Designing an antibody against the ribonuclease P protein component

The target is the protein component of a bacterial ribonuclease P, from the Terrabacteria group: MKKQYRVKKSEEIEKIIKEKNYKSNPYLTLYKRNNTETGHFRYAISVGKKIGNAVERNRIKRLITAVIDNLSIDLDSSTDVFIIARVQIKELSYDELKKQLEYLFRKQKLIKGEKNG

The starting binder is an antibody Fv: VH: QVQLEQSGAEVKKPGSSVKVSCKASGPPLRNHLVSWVRQAPGQGLEWMGRINAYYGTTNYAQKFQGRVTFTADKSTATSYMELRSLKSEDTAVYYCARPGYGTEHFGLDVWGLGTTVTVSS VL: DIVMTQSPLSLPVIPGEPASISCRSSQSPPDPNIESSLDWYLQKPGQSPQLLIYLDFYRASGVPDRFSGSGSGTDFTLTISRVEAEDVGVYYCLQNHGDSPSTFGGGTKLEIK

Computed backbone of the complex, before any changes:
Amino acid sequence: MKKQYRVKKSEEIEKIIKEKNYKSNPYLTLYKRNNTETGHFRYAISVGKKIGNAVERNRIKRLITAVIDNLSIDLDSSTDVFIIARVQIKELSYDELKKQLEYLFRKQKLIKGEKNG
Amino acid sequence: QVQLEQSGAEVKKPGSSVKVSCKASGPPLRNHLVSWVRQAPGQGLEWMGRINAYYGTTNYAQKFQGRVTFTADKSTATSYMELRSLKSEDTAVYYCARPGYGTEHFGLDVWGLGTTVTVSS
Amino acid sequence: DIVMTQSPLSLPVIPGEPASISCRSSQSPPDPNIESSLDWYLQKPGQSPQLLIYLDFYRASGVPDRFSGSGSGTDFTLTISRVEAEDVGVYYCLQNHGDSPSTFGGGTKLEIK
């Protein structure tokens, strides 16, 4: 995933959180914020220390990144998201995580084809 | 294919308890969730609760809170549902169910055949 | 616990025609930010229930594509684009909401006219 698809600055992540527009399930919390300035989807990922050691946290971050890379062409280009991993995410495989992320993206109306007619 | 093997039919007196077992057989599942569902004669499905067999955490429907206990034995791949202080209204088929491979850990894809529990005075 | 209301209770259908079954939550989820999902199950006569749809939209493995799920919020629909004789049975929705108890709808009996 190219660097331009990441939200890196703390103040930008804080703007996403302050919108308080999110959905949670046992595995993930997904915040969103409209952003028409970039012309493409952007994201940030948080995997907290409750999840595990650095190796486990990096594994989970890589899984989430791989899923987003796989979904990116279908995602709404005018949105920033912040994705927070929850402890039970460790129970998920790649395909299961992909399904859960895709489902949350649909619930947040981030999948392009589903807006339309 | 994963199958859920439930213990046999039981006839119980009011006030007693019943313990139904549910053993997973076949290739291991990675999820640890087991749900219990019952169906009284001529009635619909009623969700009783769920256990995460790995963490031991349980979630019971309010109607059964205080009367039901779920347990699990990971070494035998067996889950148990114990319903206490039985009443005639507890006469039902009791199913265990869990997510399988085809739902990627979501939705109750694998069901037992059910255990008939009859409570008669 | 959330109450799920299904309609209709009985649904006679001519083979080859479409059918729709509705499932409605009596209240908003306790925490609107915790995701809720809906499953659909079919119980054929004399059998254990079988999963048709999970996470609102996804068909379980082996389920024909004439079955589809739709809806959001408190209103959900199972659609059968063309009913076949093998579709006879009782359909149930199951709502899931975080760590709250799940609940089944009351069921819809689909019959061939």

Binder residues carry H: for the heavy chain or L: for the light, and target residues have no prefix. Numbering runs sequentially along each chain, not by an antibody scheme. All structures and outcomes are computed rather than measured, with each substitution judged by its predicted interface.

The site has two parts. A target helix presents E96, K99, Q100, Y103, R106 and K107, with the heavy chain at its acidic E96 end and the light chain toward its basic end. Beside it, a strand carrying Y22, K23 and S24 meets the binder's CDR-L1 loop. The starting binder is our first working design.

Q: Would ordering H to A at position H:105 with F to W at position H:106 give us a better binder?

A: No, a far worse one is predicted, and it cannot be placed reliably on the target. In CDR-H3, H:H105 hydrogen-bonds to E96, while H:F106 nestles among Y27, L92, E96 and Q100. Alanine cannot make that bond and tryptophan may be too bulky, but either could be responsible.

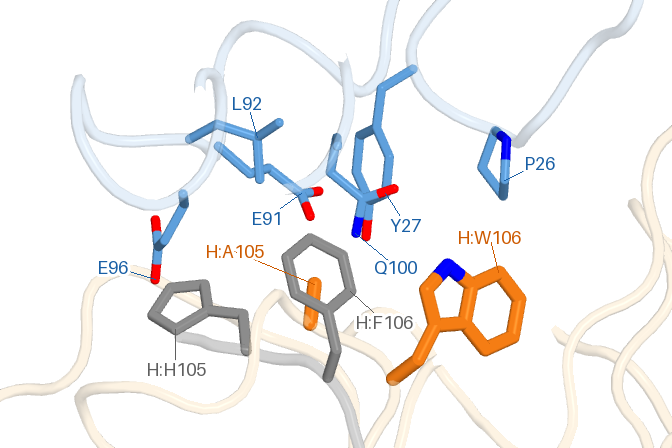
H:H105 to A and H:F106 to W near Y27, L92, E96 and Q100, with old side chains gray, new ones orange and target residues blue. Each close-up shows one of several predicted models, with close polar atoms joined by dashes; a bond that most other predictions lack is treated as absent in the text.

Q: Weaker or stronger: the binder with D to Q at position L:56 and Y to H at position L:58?

A: Much weaker, by prediction, with no dependable placement. In CDR-L2, L:D56 lies against Y103 and forms a salt bridge with K107, while L:Y58 rests on K99 and hydrogen-bonds to R106. Glutamine gives up the charge and histidine shortens the reach, so both may loosen the hold on the helix.

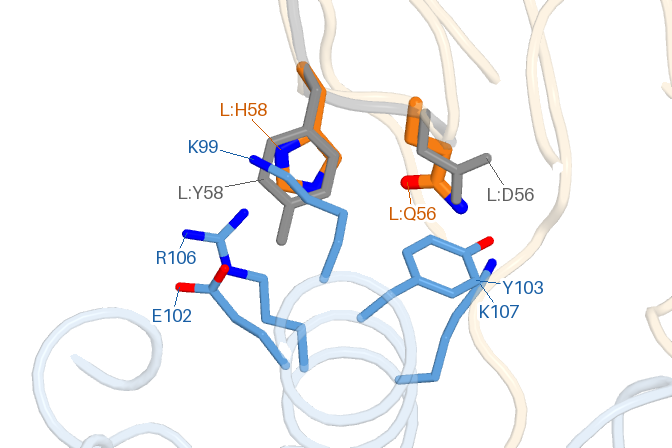
L:D56 to Q and L:Y58 to H, overlaid on the working design's pose beside K99, Y103, R106 and K107.

Q: Is N to K at position H:52, with Y to F at position L:58, an upgrade over the working design?

A: Yes, it's a predicted upgrade, and both are carried forward. Without its hydroxyl, the L:58 ring loses the bond to R106 but lies against E102 as well as K99. In CDR-H2, H:N52 only grazes E91, and lysine grazes Q88 and E91. Better ring packing or a positive charge near E91 could explain the gain; this variant cannot separate them.

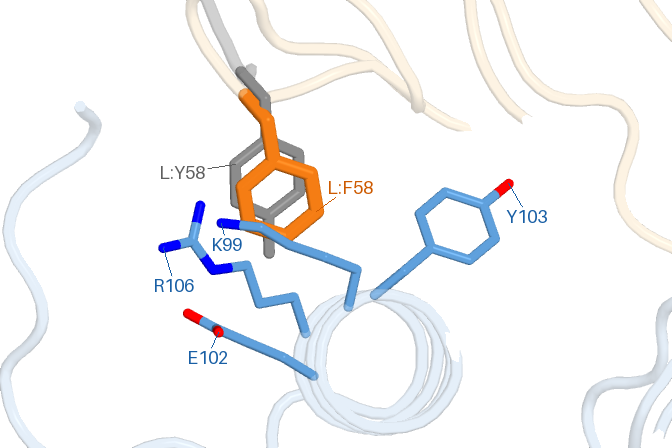
L:Y58 to F beside K99, E102, Y103 and R106.

Q: Would you keep or drop the variant with F to D at position H:106 and L to F at position L:55?

A: Drop it; predicted binding suffers badly, and no clear docking emerges. H:F106 sits against Y27, E96 and Q100, whereas L:L55 just brushes K99, Q100 and Y103. Replacing a packed ring with a negative charge beside E96 looks costly, though the larger residue at L:55 may contribute.

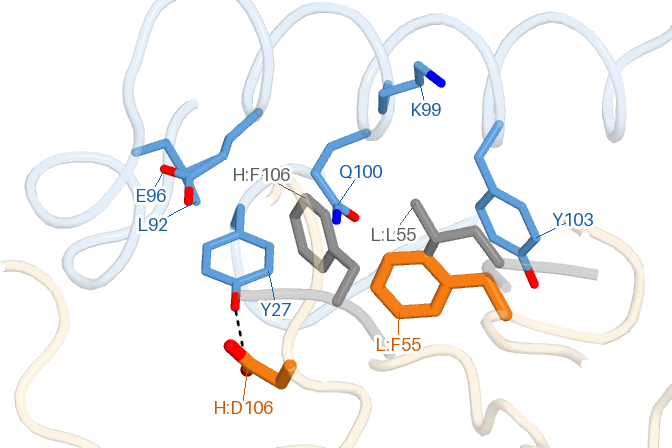
H:F106 to D and L:L55 to F with Y27, E96, Q100 and Y103.

Q: Is binding diminished by E to F at position L:35?

A: Yes, greatly diminished in the prediction, which leaves the binder's position uncertain. L:E35 makes a salt bridge with K23, contacts Y103 and K107, and pairs its backbone with that of S24. An acid suits this spot between two lysines, and phenylalanine probably fails because it complements neither charge.

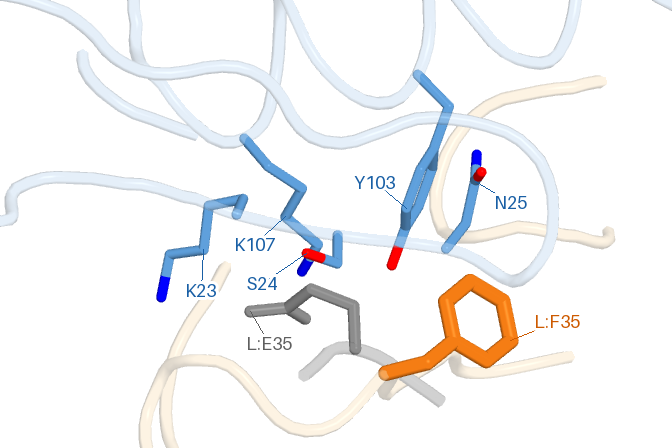
L:E35 to F among K23, S24, Y103 and K107.

Q: Would ordering Y to W at position H:55 with D to Y at position L:56 get us a better binder?

A: No, expect a much worse one, with no trustworthy fit to the target. H:Y55 leans on E91 and hydrogen-bonds to it, an arrangement tryptophan may not reproduce. Tyrosine at L:56 cannot keep the salt bridge to K107. The cost could come from either or both.

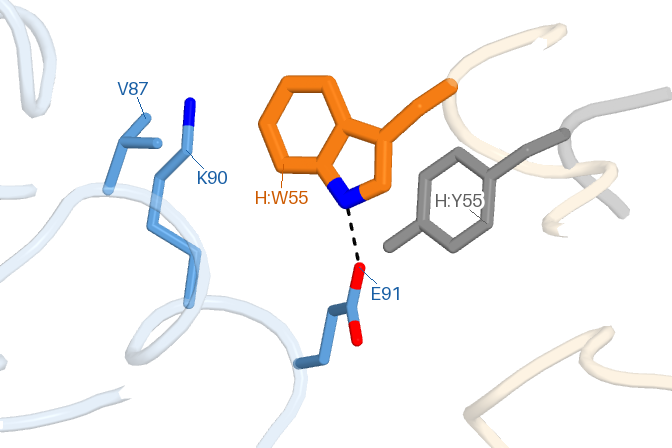
H:Y55 to W near V87, K90 and E91.

Q: Weaker or stronger: the binder with F to W at position L:58?

A: Weaker, as modelled. Both rings lie against K99 and E102, so the contacts do not explain the drop. The larger ring finds no new partner and may simply fit less comfortably.

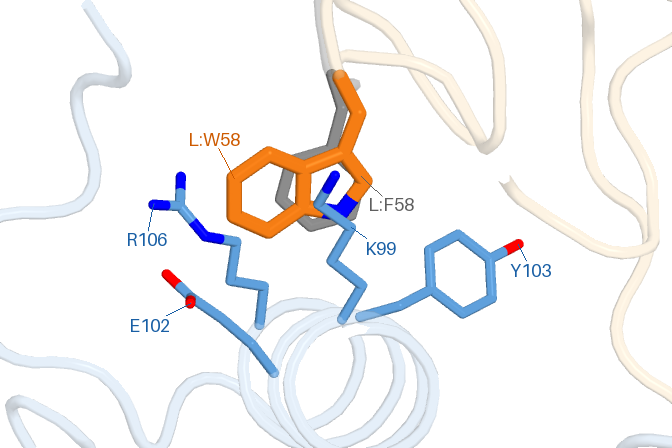
L:F58 to W beside K99, E102, Y103 and R106.

Q: Is I to L at position L:34 an upgrade for binding?

A: Yes, it's a computed upgrade, and it joins the working design. Isoleucine scarcely reaches S24, while leucine settles against both S24 and N25. The two are equal in size, so moving the branch one carbon farther from the backbone probably gives a better match to the strand.

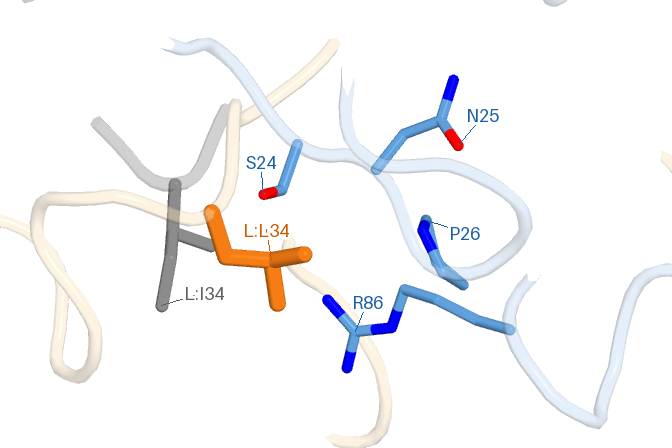
L:I34 to L near S24, N25, P26 and R86.

Q: Would you keep or drop R to K at position H:30 together with F to L at position L:58?

A: Drop it; modelled binding falls sharply, and the complex is no longer well defined. In CDR-H1, H:R30 forms a salt bridge with E96 and hydrogen-bonds to the backbone of E91. Lysine keeps the charge but may not span both partners. Leucine also removes the flat ring lying on K99 and E102, so the cause remains open.

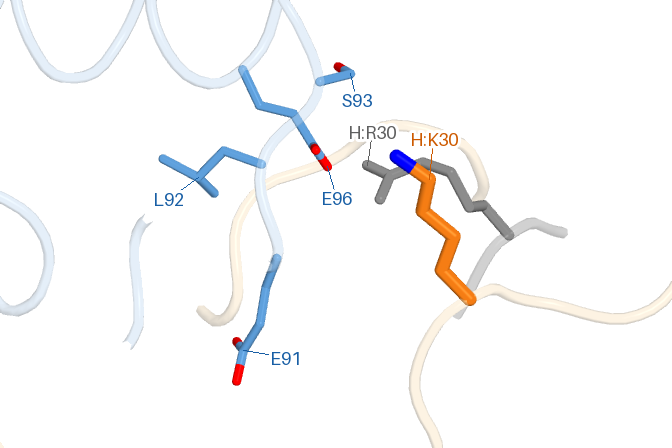
H:R30 to K beside E91, L92, S93 and E96.

Q: Is binding diminished in the variant with L to I at position L:55?

A: Yes, predicted binding is diminished. Leucine now rests on Q100, whereas isoleucine rests on Y103. Elsewhere, H:E104 comes close to E96, bringing two negative charges together. A small change of shape may therefore shift the interface enough to create repulsion on the other chain.

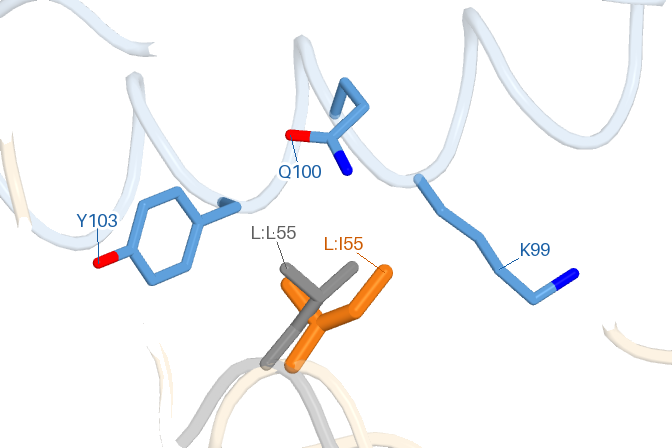
L:L55 to I with K99, Q100 and Y103.

Q: Would ordering R to L at position H:30 improve on the binder we have now?

A: No, it is predicted to be far worse. The links to E96 and the E91 backbone vanish, and leucine finds no lasting contact in their place. Because this substitution stands alone, it is good evidence that the long, charged hydrogen-bond donor matters here.

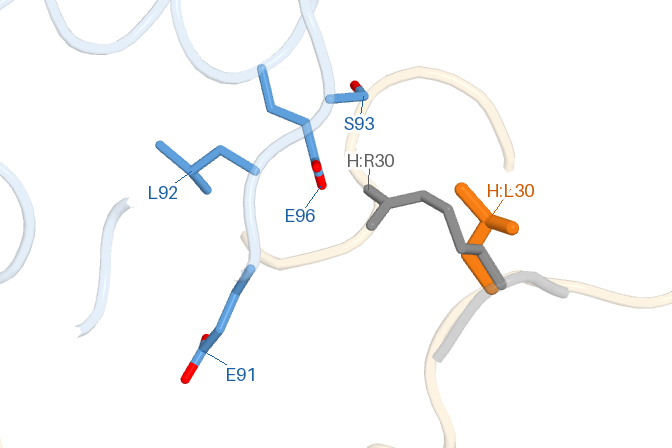
H:R30 to L beside E91, L92, S93 and E96.

Q: Weaker or stronger: the binder with Y to D at position H:55 and N to D at position L:33?

A: Far weaker, by computation. H:D55 loses tyrosine's hold on E91 and has no stable partner. L:N33 lies against Y22 and hydrogen-bonds to it, but L:D33 merely skims Y22 and S24. Both contacts weaken together, and repulsion between H:D55 and E91 may add to the loss.

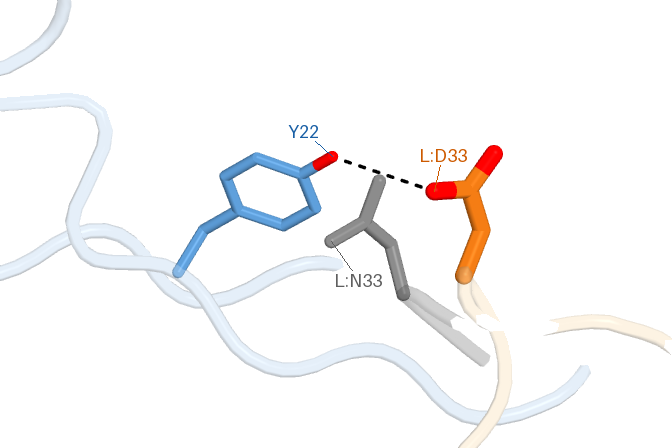
L:N33 to D next to Y22.

Q: Is N to T at position L:33, with F to Y at position L:57, an upgrade?

A: No, the prediction is a sideways move, and the working design stays as it is. Threonine loses the bond to Y22 and only brushes the strand. Tyrosine retains the ring's contacts with Y103 and R106 and adds K107. A loss and a gain may cancel, or neither may matter much.

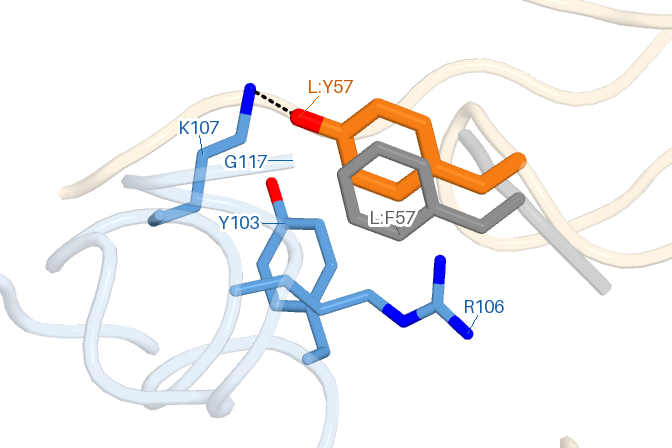
L:F57 to Y near Y103, R106 and K107.

Q: Would you keep or drop the variant with R to I at position H:30 and S to G at position L:36?

A: Drop it; expected binding suffers heavily, and no reliable placement is found. Isoleucine cannot replace arginine's bonds to E91 and E96, which could be reason enough, given the leucine result. L:S36 bonds to Y103 through its backbone, as glycine could too, though glycine might make the loop too flexible.

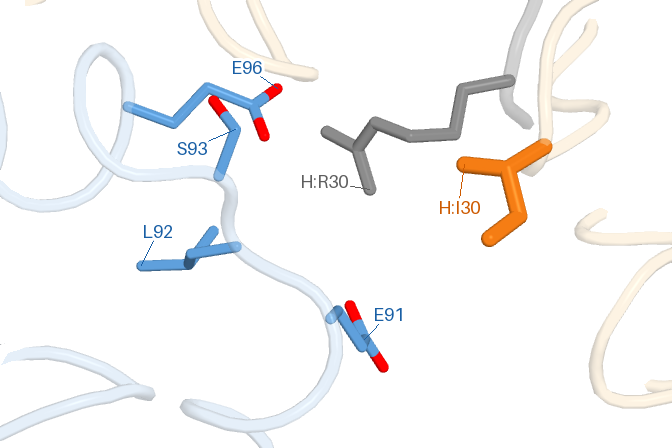
H:R30 to I, overlaid on the working design's pose near E91, S93 and E96.

Q: Is binding diminished by E to W at position L:35 with S to Y at position L:36?

A: Yes, severely diminished as modelled. The backbone bonds to S24 and Y103 survive, tryptophan lies against S24, N25 and Y103, and L:F57 gains K107. However, the salt bridge to K23 disappears, L:N33 loses its bond to Y22, and L:L34 stops packing against S24 and N25. The two large rings seem to disturb their neighbours' grip on the strand.

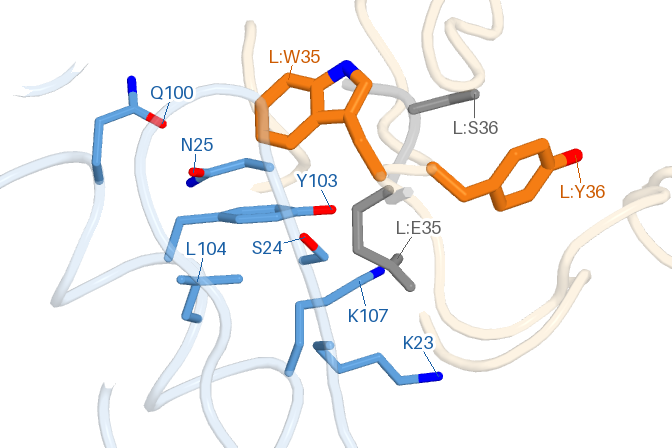
L:E35 to W and L:S36 to Y among K23, S24, N25, Y103 and K107.

Q: Would ordering T to P at position H:103 with S to V at position L:36 give us a better binder?

A: Yes, a better binder is predicted, and both enter the working design. H:T103 makes only glancing contact with E96 and K99, whereas proline sits against K99. L:V36 keeps the backbone bond to Y103, and L:F57 gains contact with K107. Proline and valine both restrict backbone motion and may steady their loops, but neither can be credited alone.

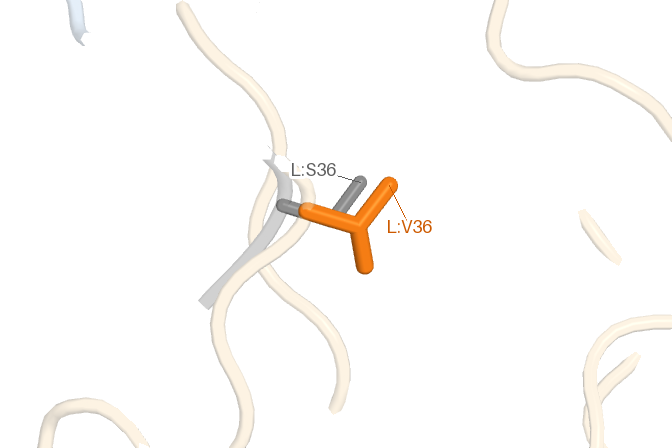
L:S36 to V, with no target residue near enough to be drawn.

That variant is the best overall, and is predicted to bind far better than the start. It carries N to K at position H:52, T to P at position H:103, I to L at position L:34, S to V at position L:36 and Y to F at position L:58.

Its sequence is: VH: QVQLEQSGAEVKKPGSSVKVSCKASGPPLRNHLVSWVRQAPGQGLEWMGRIKAYYGTTNYAQKFQGRVTFTADKSTATSYMELRSLKSEDTAVYYCARPGYGPEHFGLDVWGLGTTVTVSS VL: DIVMTQSPLSLPVIPGEPASISCRSSQSPPDPNLEVSLDWYLQKPGQSPQLLIYLDFFRASGVPDRFSGSGSGTDFTLTISRVEAEDVGVYYCLQNHGDSPSTFGGGTKLEIK

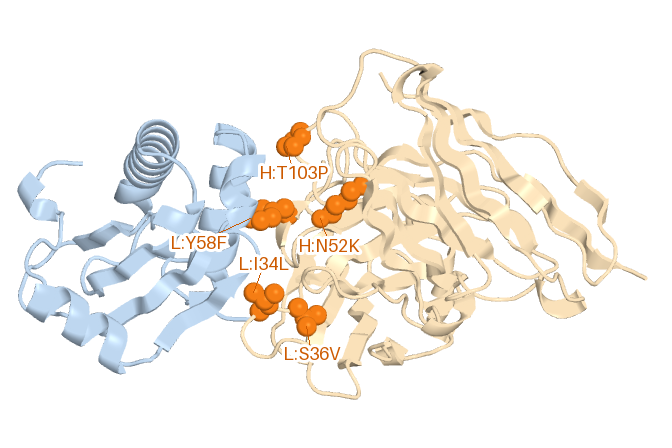
The whole final complex, with the target pale blue, the binder pale orange and side chains that differ from the start as orange spheres.

So what does this target want? The predictions favor charges matched to each end of the site: arginine at H:30 for E96 and the E91 backbone, and glutamate at L:35 between K23 and K107. Single substitutions support both. The best design also keeps L:D56 paired with K107, H:H105 bonded to E96, H:F106 against L92 and the helix, and tyrosine at H:55, although the evidence for these comes only from paired substitutions.

For packing, the predictions favor precise shape over bulk: leucine rather than isoleucine at both L:34 and L:55, and phenylalanine rather than tryptophan at L:58. CDR-L2 gathers around Y103, where either phenylalanine or tyrosine appears acceptable at L:57. Proline at H:103 and valine at L:36 are favored as a pair, as are lysine at H:52 and phenylalanine at L:58. The predictions argue against trading salt bridges for hydrophobic side chains, bringing acids near E91 or E96, and crowding CDR-L1 with large rings.